# Substitutions in a nanobody against a Methanothrix DsrH family protein

The target is a DsrH family protein from Methanothrix.

Target sequence: MGPVVFLVDSPPYSYERAFGALNAAAVCLPIGSAVALYADGVYLALADQRGHLAGLLYAYPEIDVFAHEPSMAERGLLSCDLLDRVEMLDDLEFVERIKSFRAMVVM

Starting nanobody, numbered sequentially along the chain: QVQLQESGGGLVQAGGSLRLSCAASGRDLNLYIMGWFRQAPGKEREFVAAIRWRSGRTKYVDSVKGRFTISRDNSKNTVYLEMNSLKPEDTAVYYCGAAPIGVYSIQLPELYDYWGQGTQVTVSS

Co-folded model of the target and the binder:
């Protein structure tokens, strides 16, 4: 089994989908897992998250999280306080990292 | 096609500082992540810090945060590791590595394609 990336791309669903993605990534840690934030999913990168999401991110500090930098820029988020654990990647880096996973699951 | 050569290791007292350099030669470093790893006798090579050449964004292992700084100089194709507040536990051979920008984990030494020969850092108490 190879590593799996869970893509989060929508904030209206991101509350439930973010919990689902992080829990799925936690289950997959033994084979390698990460969470990718794209489009509206990049709001999960903000440091001042409200309770439930902050708690979930805290519970699983070993899950790699990376974000699409152009999606962040489009939403004006580059000047905001961001979570230290979130790695921002430009278009090329983001695509190449996604391709390195054996599977991508859109949440 | 990346050649790597470390320098700057040596003997230093606890609390002291050292600056390691990794001179890289090769084609487009913008396609690489540059990392520092270390290996103490009888232990596995462990991740210390990495920098994405394209963006300059960095990552550190928790045990060195606030003490070590990784940086790059585009004009010299060189990566640096500035090590401050050194502890005896930091004693190891330090290796510079290069990995493609797409590796799924920057902390796994097996995903790095190129390595230098290493430089010894010894921290005396």
């Amino acid at each position: 089994m190879g590593p799996v990336v869970f893509l989060v791309d929508s904030p209206p669903y991101s509350y439930e989908r973010a919990f689902g993605a992080l829990n799925a990534a936690a289950v997959c840690l033994p084979i390698g897992s990460a969470v990718a934030l794209y489009a509206d999913g990049v709001y999960l990168a903000l440091a001042d998250q409200r309770g439930h999401l902050a708690g979930l991110l805290y519970a699983y500090p070993e899950i790699d999280v990376f974000a699409h930098e152009p999606s962040m820029a489009e939403r004006g988020l580059l000047s905001c306080d961001l979570l230290d654990r979130v790695e921002m990647l430009d278009d090329l880096e983001f695509v190449e990292r996604i391709k390195s996973f054996r599977a991508m699951v859109v949440m | 096609q990346v050649q790597l050569q470390e320098s700057g290791g040596g003997l230093v007292q606890a609390g002291g500082s050292l600056r390691l350099s990794c001179a890289a030669s090769g084609r487009d470093l913008n396609l690489y992540i540059m990392g520092w790893f270390r290996q103490a006798p009888g232990k596995e090579r462990e991740f210390v810090a990495a920098i994405r050449w394209r963006s300059g964004r960095t990552k550190y292992v928790d045990s060195v945060k606030g003490r070590f700084t990784i940086s790059r100089d585009n004009s010299k194709n060189t990566v640096y590791l500035e090590m401050n507040s050194l502890k005896p536990e930091d004693t190891a051979v330090y290796y510079c590595g290069a990995a493609p920008i797409g590796v799924y984990s920057i902390q796994l030494p097996e995903l790095y394609d190129y390595w230098g020969q290493g430089t010894q850092v010894t921290v005396s108490s």

All structures and binding outcomes here were computed, and none was measured in an experiment.

## 1. I101S

The binder's I101, in CDR3, lay against L92, E93 and E96 on a target helix. I101S was expected to weaken binding greatly, so the starting design remained the reference, the best design so far. The variant could not be placed reliably on the target. Serine was probably too small and polar to cover the leucine and the glutamates' carbon stems.

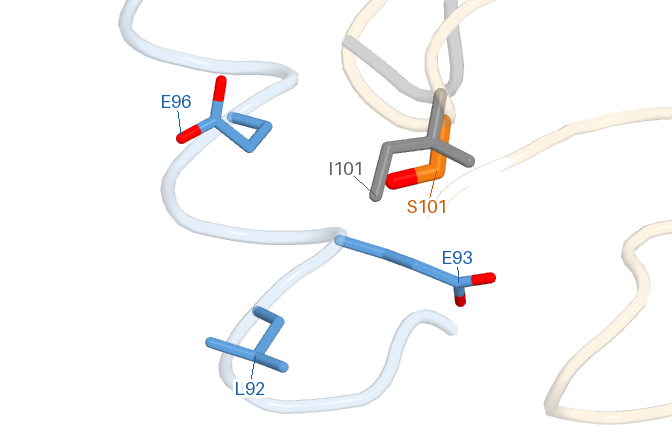
I101S beside target L92, E93 and E96, with the old side chain gray, the new one orange and target residues blue. Throughout, dashed lines are the polar contacts of just the one model drawn; only those that persist from model to model count as bonds in the text.

## 2. Y104W

Y104 in CDR3 rested on target P3 and F101 and made backbone hydrogen bonds to R97 and S100. For predicted binding, Y104W made the nanobody superior to the reference, and it was carried forward. Tryptophan kept those contacts and added packing against target G32 and S100, although binder I101 lost touch with target E96. The larger ring likely filled this patch more fully.

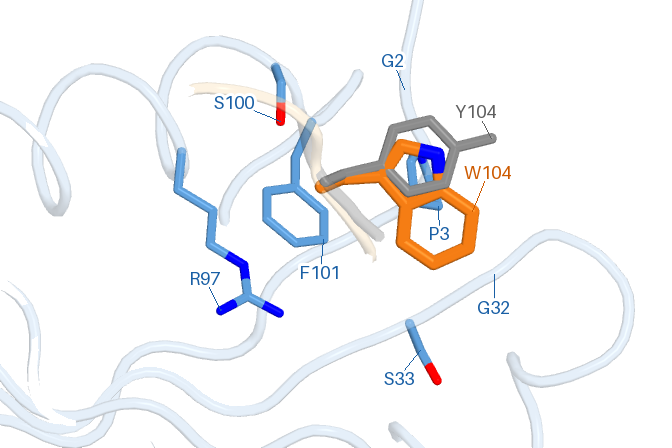
Y104W among target P3, G32, R97, S100 and F101.

## 3. V103L

V103 in CDR3 only grazed target R97 and S100. The V103L variant kept about the same predicted affinity and was not adopted. Leucine remained just as peripheral, while binder I101 regained target E96. The extra carbon apparently found little to cover.

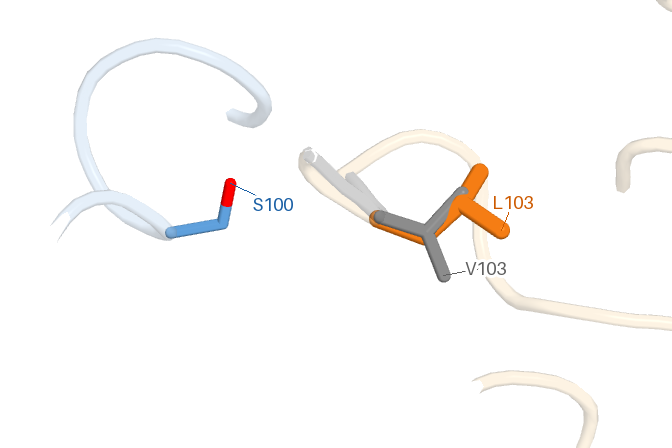
V103L near target S100.

## 4. R54S

R54 in CDR2 stretched across target D90, L92 and E93, forming a salt bridge with D90. Incorporating R54S was predicted to reduce affinity sharply, and arginine stayed. No dependable binding arrangement emerged, plausibly because serine offered neither the charge nor the reach for this acidic patch.

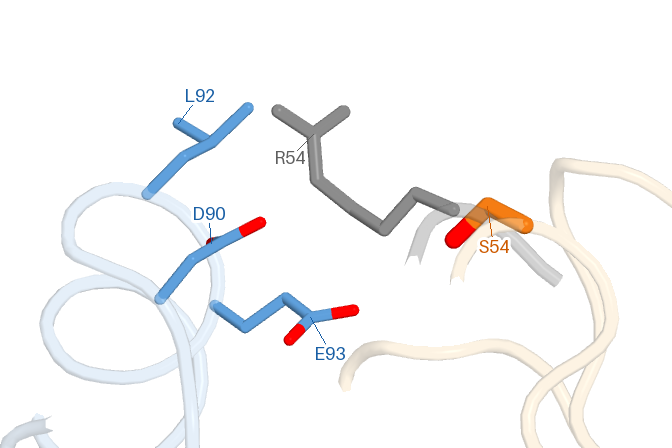
R54S beside target D90, L92 and E93.

## 5. K59S

K59 in CDR2 made only glancing contact with target D64, R85 and E87. K59S was expected to weaken binding greatly and was dropped. Serine had no consistent target partner, while binder I101 regained target E96. These contacts do not explain so large a loss, though lysine may have attracted the nearby acids from a distance.

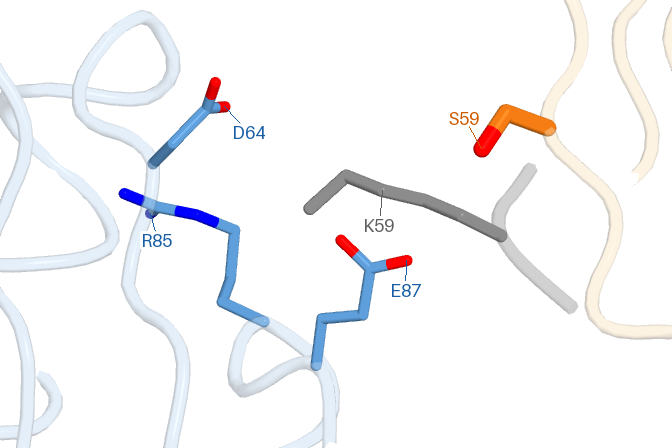
K59S near target D64, R85 and E87.

## 6. R52D

R52 in CDR2 formed salt bridges with target E87 and E93, leaned on L89 and sat near the likewise positive R97. R52D presumably made the nanobody a far poorer binder than the reference, which stood. Aspartate touched target E93, putting two negative charges together. New hydrogen bonds appeared elsewhere, but binder R54 and I101 lost their packing against E93, and binder W104 its bond to target R97. Repulsion probably unsettled the site.

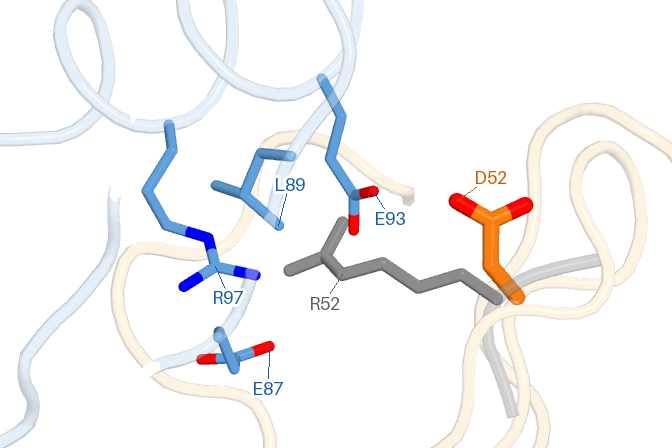
R52D among target E87, L89, E93 and R97.

## 7. R54Y

Here tyrosine replaced binder R54, which paired with target D90 and covered L92 and E93. The R54Y variant lost a great deal of predicted affinity and was discarded. Its position on the target was uncertain. Since a large ring failed as serine had, bulk alone seemed unable to replace a flexible, positive side chain.

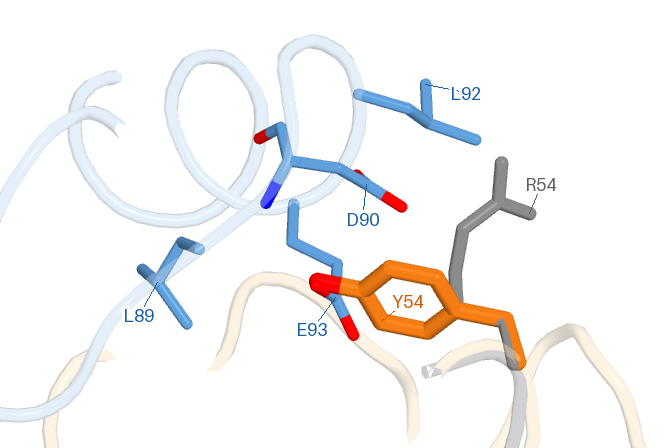
R54Y laid onto the earlier design's pose, with target L89, D90, L92 and E93.

## 8. I106F

I106 in CDR3 just brushed target E87. Incorporating I106F was predicted to reduce affinity, so isoleucine stayed. Phenylalanine pressed more fully against E87, and binder I101 regained target E96. The added contact does not account for the loss, but the ring may have kept water from the carboxylate without offering a polar partner.

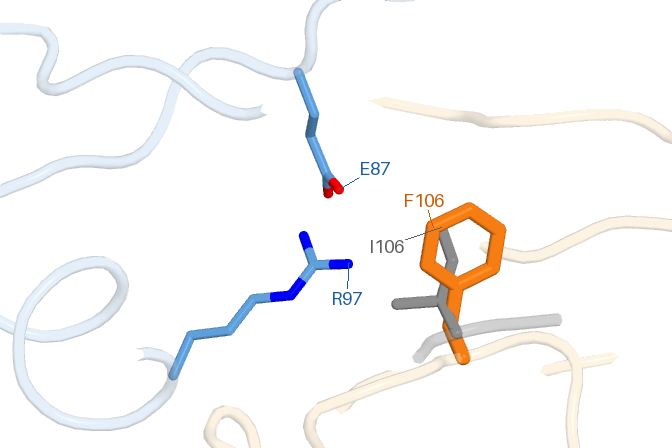
I106F beside target E87 and R97.

## 9. Q107R

Q107 in CDR3 scarcely reached target D64. Q107R was expected to improve binding, and it joined Y104W in the reference. Arginine formed a salt bridge with D64 and a hydrogen bond to the backbone of target E62. Its length and charge likely suited this acidic loop.

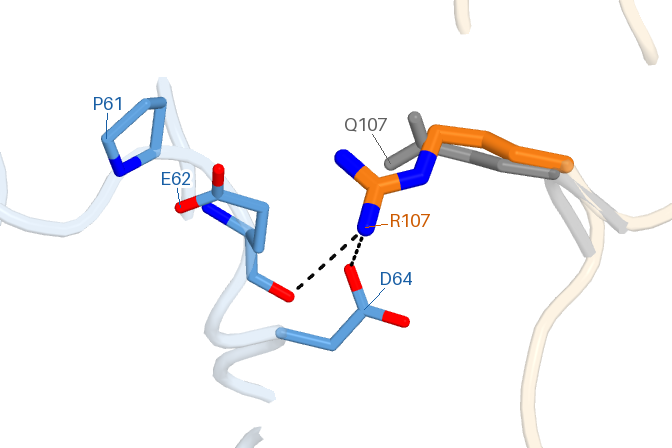
Q107R beside target P61, E62 and D64.

## 10. I106L

Leucine replaced binder I106, which lightly touched target E87. In modelled binding, I106L left the nanobody on par with the reference and was not kept. Leucine met E87 just as faintly, suggesting that the branching of the side chain mattered little.

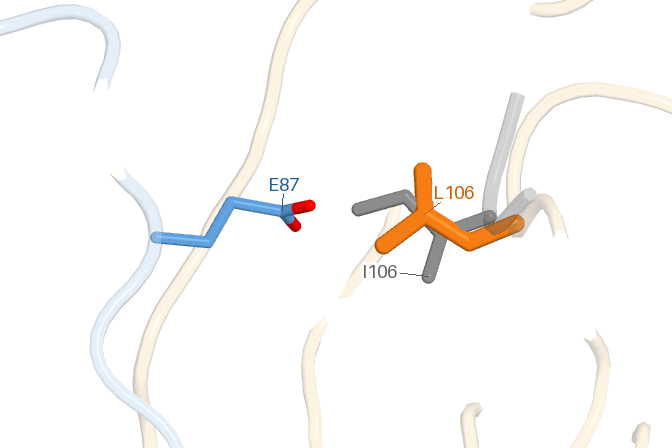
I106L near target E87.

## 11. I101G

In the current reference, binder I101 covered target L92, E93 and E96. The I101G variant lost much of its predicted affinity and was set aside. Glycine held no stable target contact, and binder R52 lost its salt bridge to E93. Contacts gained by binder R57 and W104 apparently could not make up for uncovering the helix.

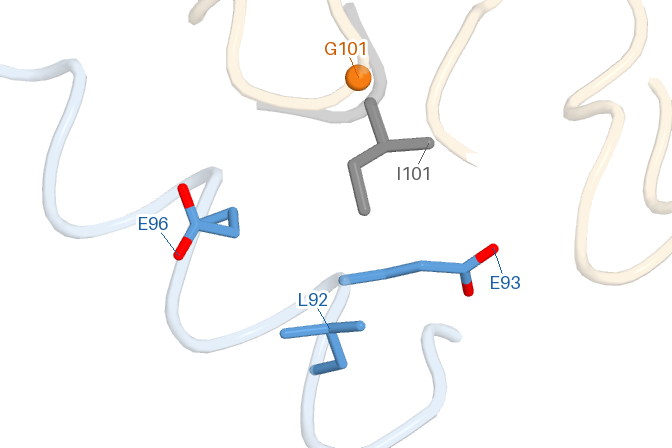
I101G beside target L92, E93 and E96.

## 12. L31W

L31 in CDR1 skimmed target L92. Incorporating L31W was predicted to leave affinity essentially unaltered, and leucine stayed. Tryptophan settled against L92, while binder K59 lost a hydrogen bond to the backbone of target R85. The two changes may have offset each other.

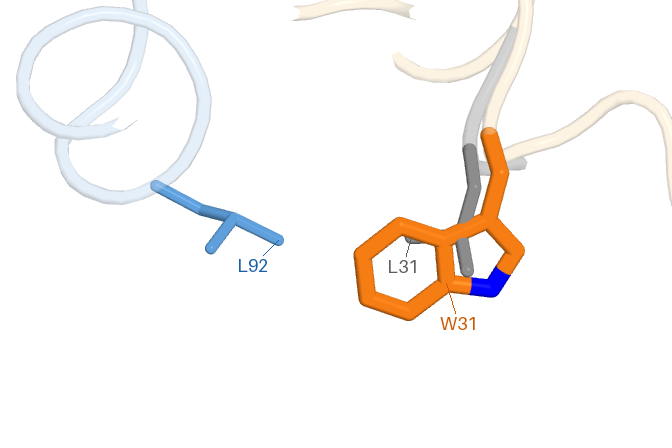
L31W next to target L92.

## 13. R52Y

Binder R52 bridged to target E87 and E93 and lay against L89 and E93, close to the positive R97. R52Y was expected to improve binding and entered the reference alongside Y104W and Q107R. Tyrosine kept the packing but gave up both salt bridges. Binder K59 now paired with target E87, and binder S55 and S105 hydrogen-bonded to target E93 and D64, respectively. The neutral ring probably relieved repulsion from R97 while its neighbors satisfied the acids, and unlike aspartate it brought no charge conflict with E93.

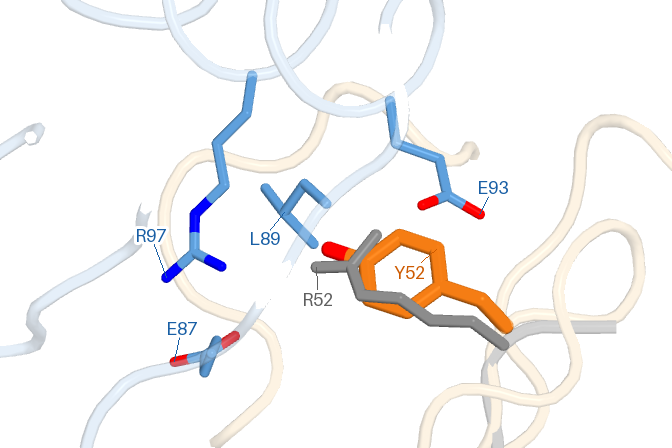
R52Y among target E87, L89, E93 and R97.

## 14. I101N

Asparagine took the place of binder I101 over target L92, E93 and E96. For binding, I101N presumably made the nanobody far inferior to the reference, which was retained. Asparagine kept only a faint contact with E96. Binder R54 traded some packing for a salt bridge to E93, binder K65 gained a bond to the backbone of target D84, and binder K59 lost its bridge to target E87. As asparagine is near isoleucine in size, nonpolar character seemed important here.

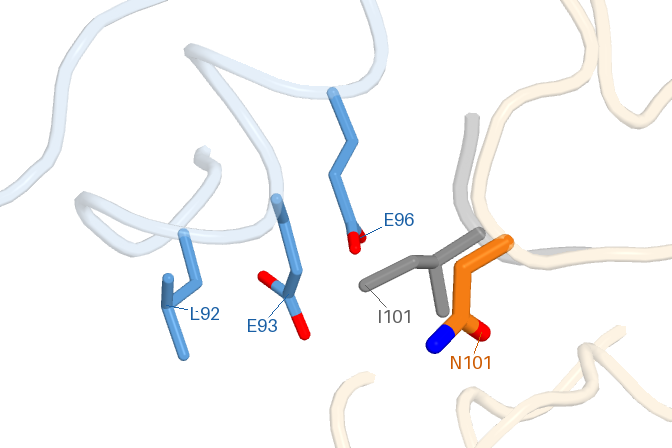
I101N beside target L92, E93 and E96.

## 15. S105N

S105 in CDR3 hydrogen-bonded to target D64. The S105N variant lost predicted affinity and was not taken forward. Asparagine hardly touched D64, and despite new backbone bonds elsewhere, binder K65, W104 and R107 lost polar links to target D84, R97 and E62, respectively. Serine's short hydroxyl likely fitted a spacing that the longer amide did not.

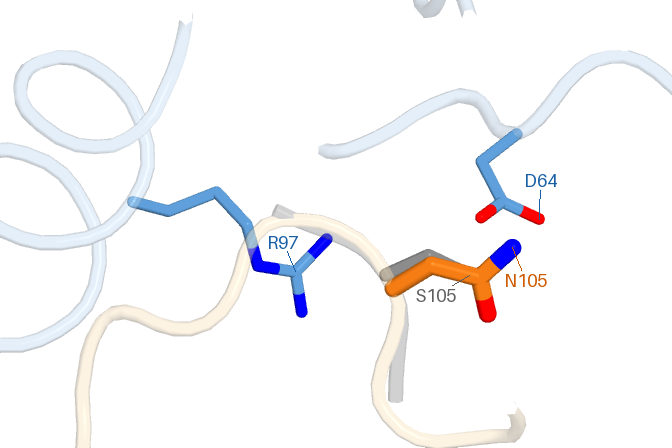
S105N near target D64 and R97.

## 16. R57N

R57 in CDR2 formed a salt bridge with target E69 and rested on M88. Incorporating R57N left computed affinity about the same, so arginine remained. Asparagine still lay against M88 and hydrogen-bonded to its backbone and to E69. Those bonds may have compensated for the salt bridges lost at binder positions 57, 59 and 65 and for reduced packing by R54.

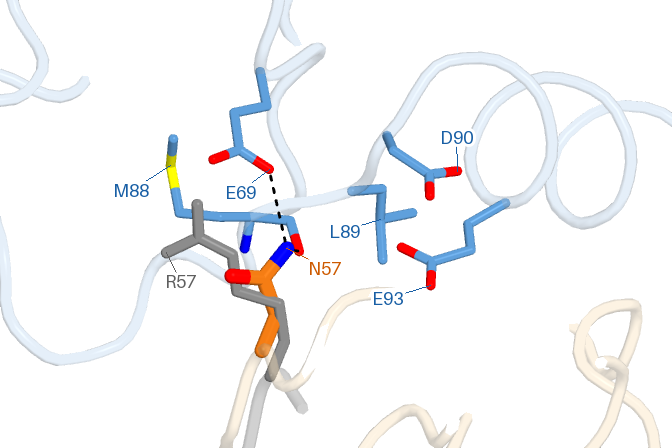
R57N with target E69, M88, L89, D90 and E93.

## 17. I106L

I106L was tried again, now with Y52 in the binder and I106 at the fringe of target E87 and R97. The substitution was expected to leave binding much as it was and was not adopted. Leucine made the same marginal contacts, and binder S105 lost its hydrogen bond to target D64. That bond alone therefore probably did not explain the S105N result.

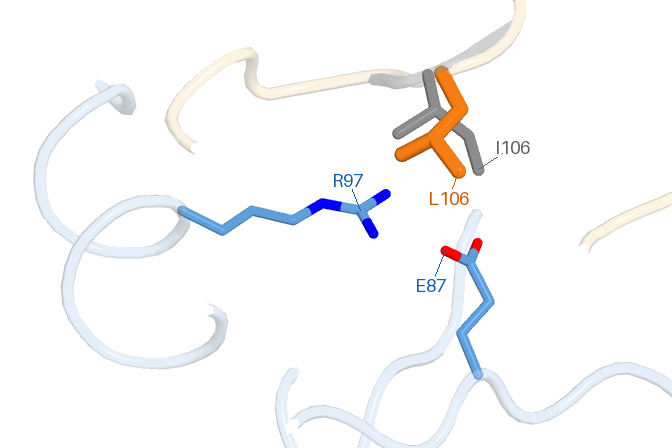
I106L near target E87 and R97.

## What this target wants from a binder

The best design combined R52Y, Y104W and Q107R. It had a confidently modelled interface and was predicted to bind far better than the starting nanobody.

Final sequence: QVQLQESGGGLVQAGGSLRLSCAASGRDLNLYIMGWFRQAPGKEREFVAAIYWRSGRTKYVDSVKGRFTISRDNSKNTVYLEMNSLKPEDTAVYYCGAAPIGVWSIRLPELYDYWGQGTQVTVSS

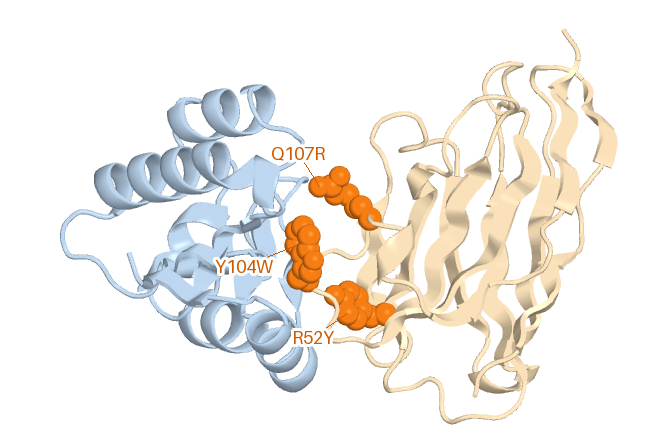
The whole final complex, with the target pale blue, the binder pale orange and the R52Y, Y104W and Q107R side chains as orange spheres.

The predictions favor an interface carried by CDR2 and CDR3, with nonpolar and aromatic packing at three binder positions. Isoleucine at 101 covers the target helix at L92, E93 and E96. Tryptophan at 104 spans target P3, G32 and F101. Tyrosine at 52 lies on target L89 and E93 without putting a positive charge beside R97.

Around these, they favor long, positive side chains facing acids: binder R54, K59 and R107 opposite target D90, E87 and D64, respectively. Serine is preferred to asparagine at 105. Binder S55 and framework K65 add polar contacts, though neither was varied. Position 57 accepts arginine or asparagine, and W31, L103 and L106 bring no predicted gain.

The changes to avoid, by these predictions, are a tiny or polar residue at binder position 101, loss of the long cation at 54 or 59, aspartate at 52 and phenylalanine at 106.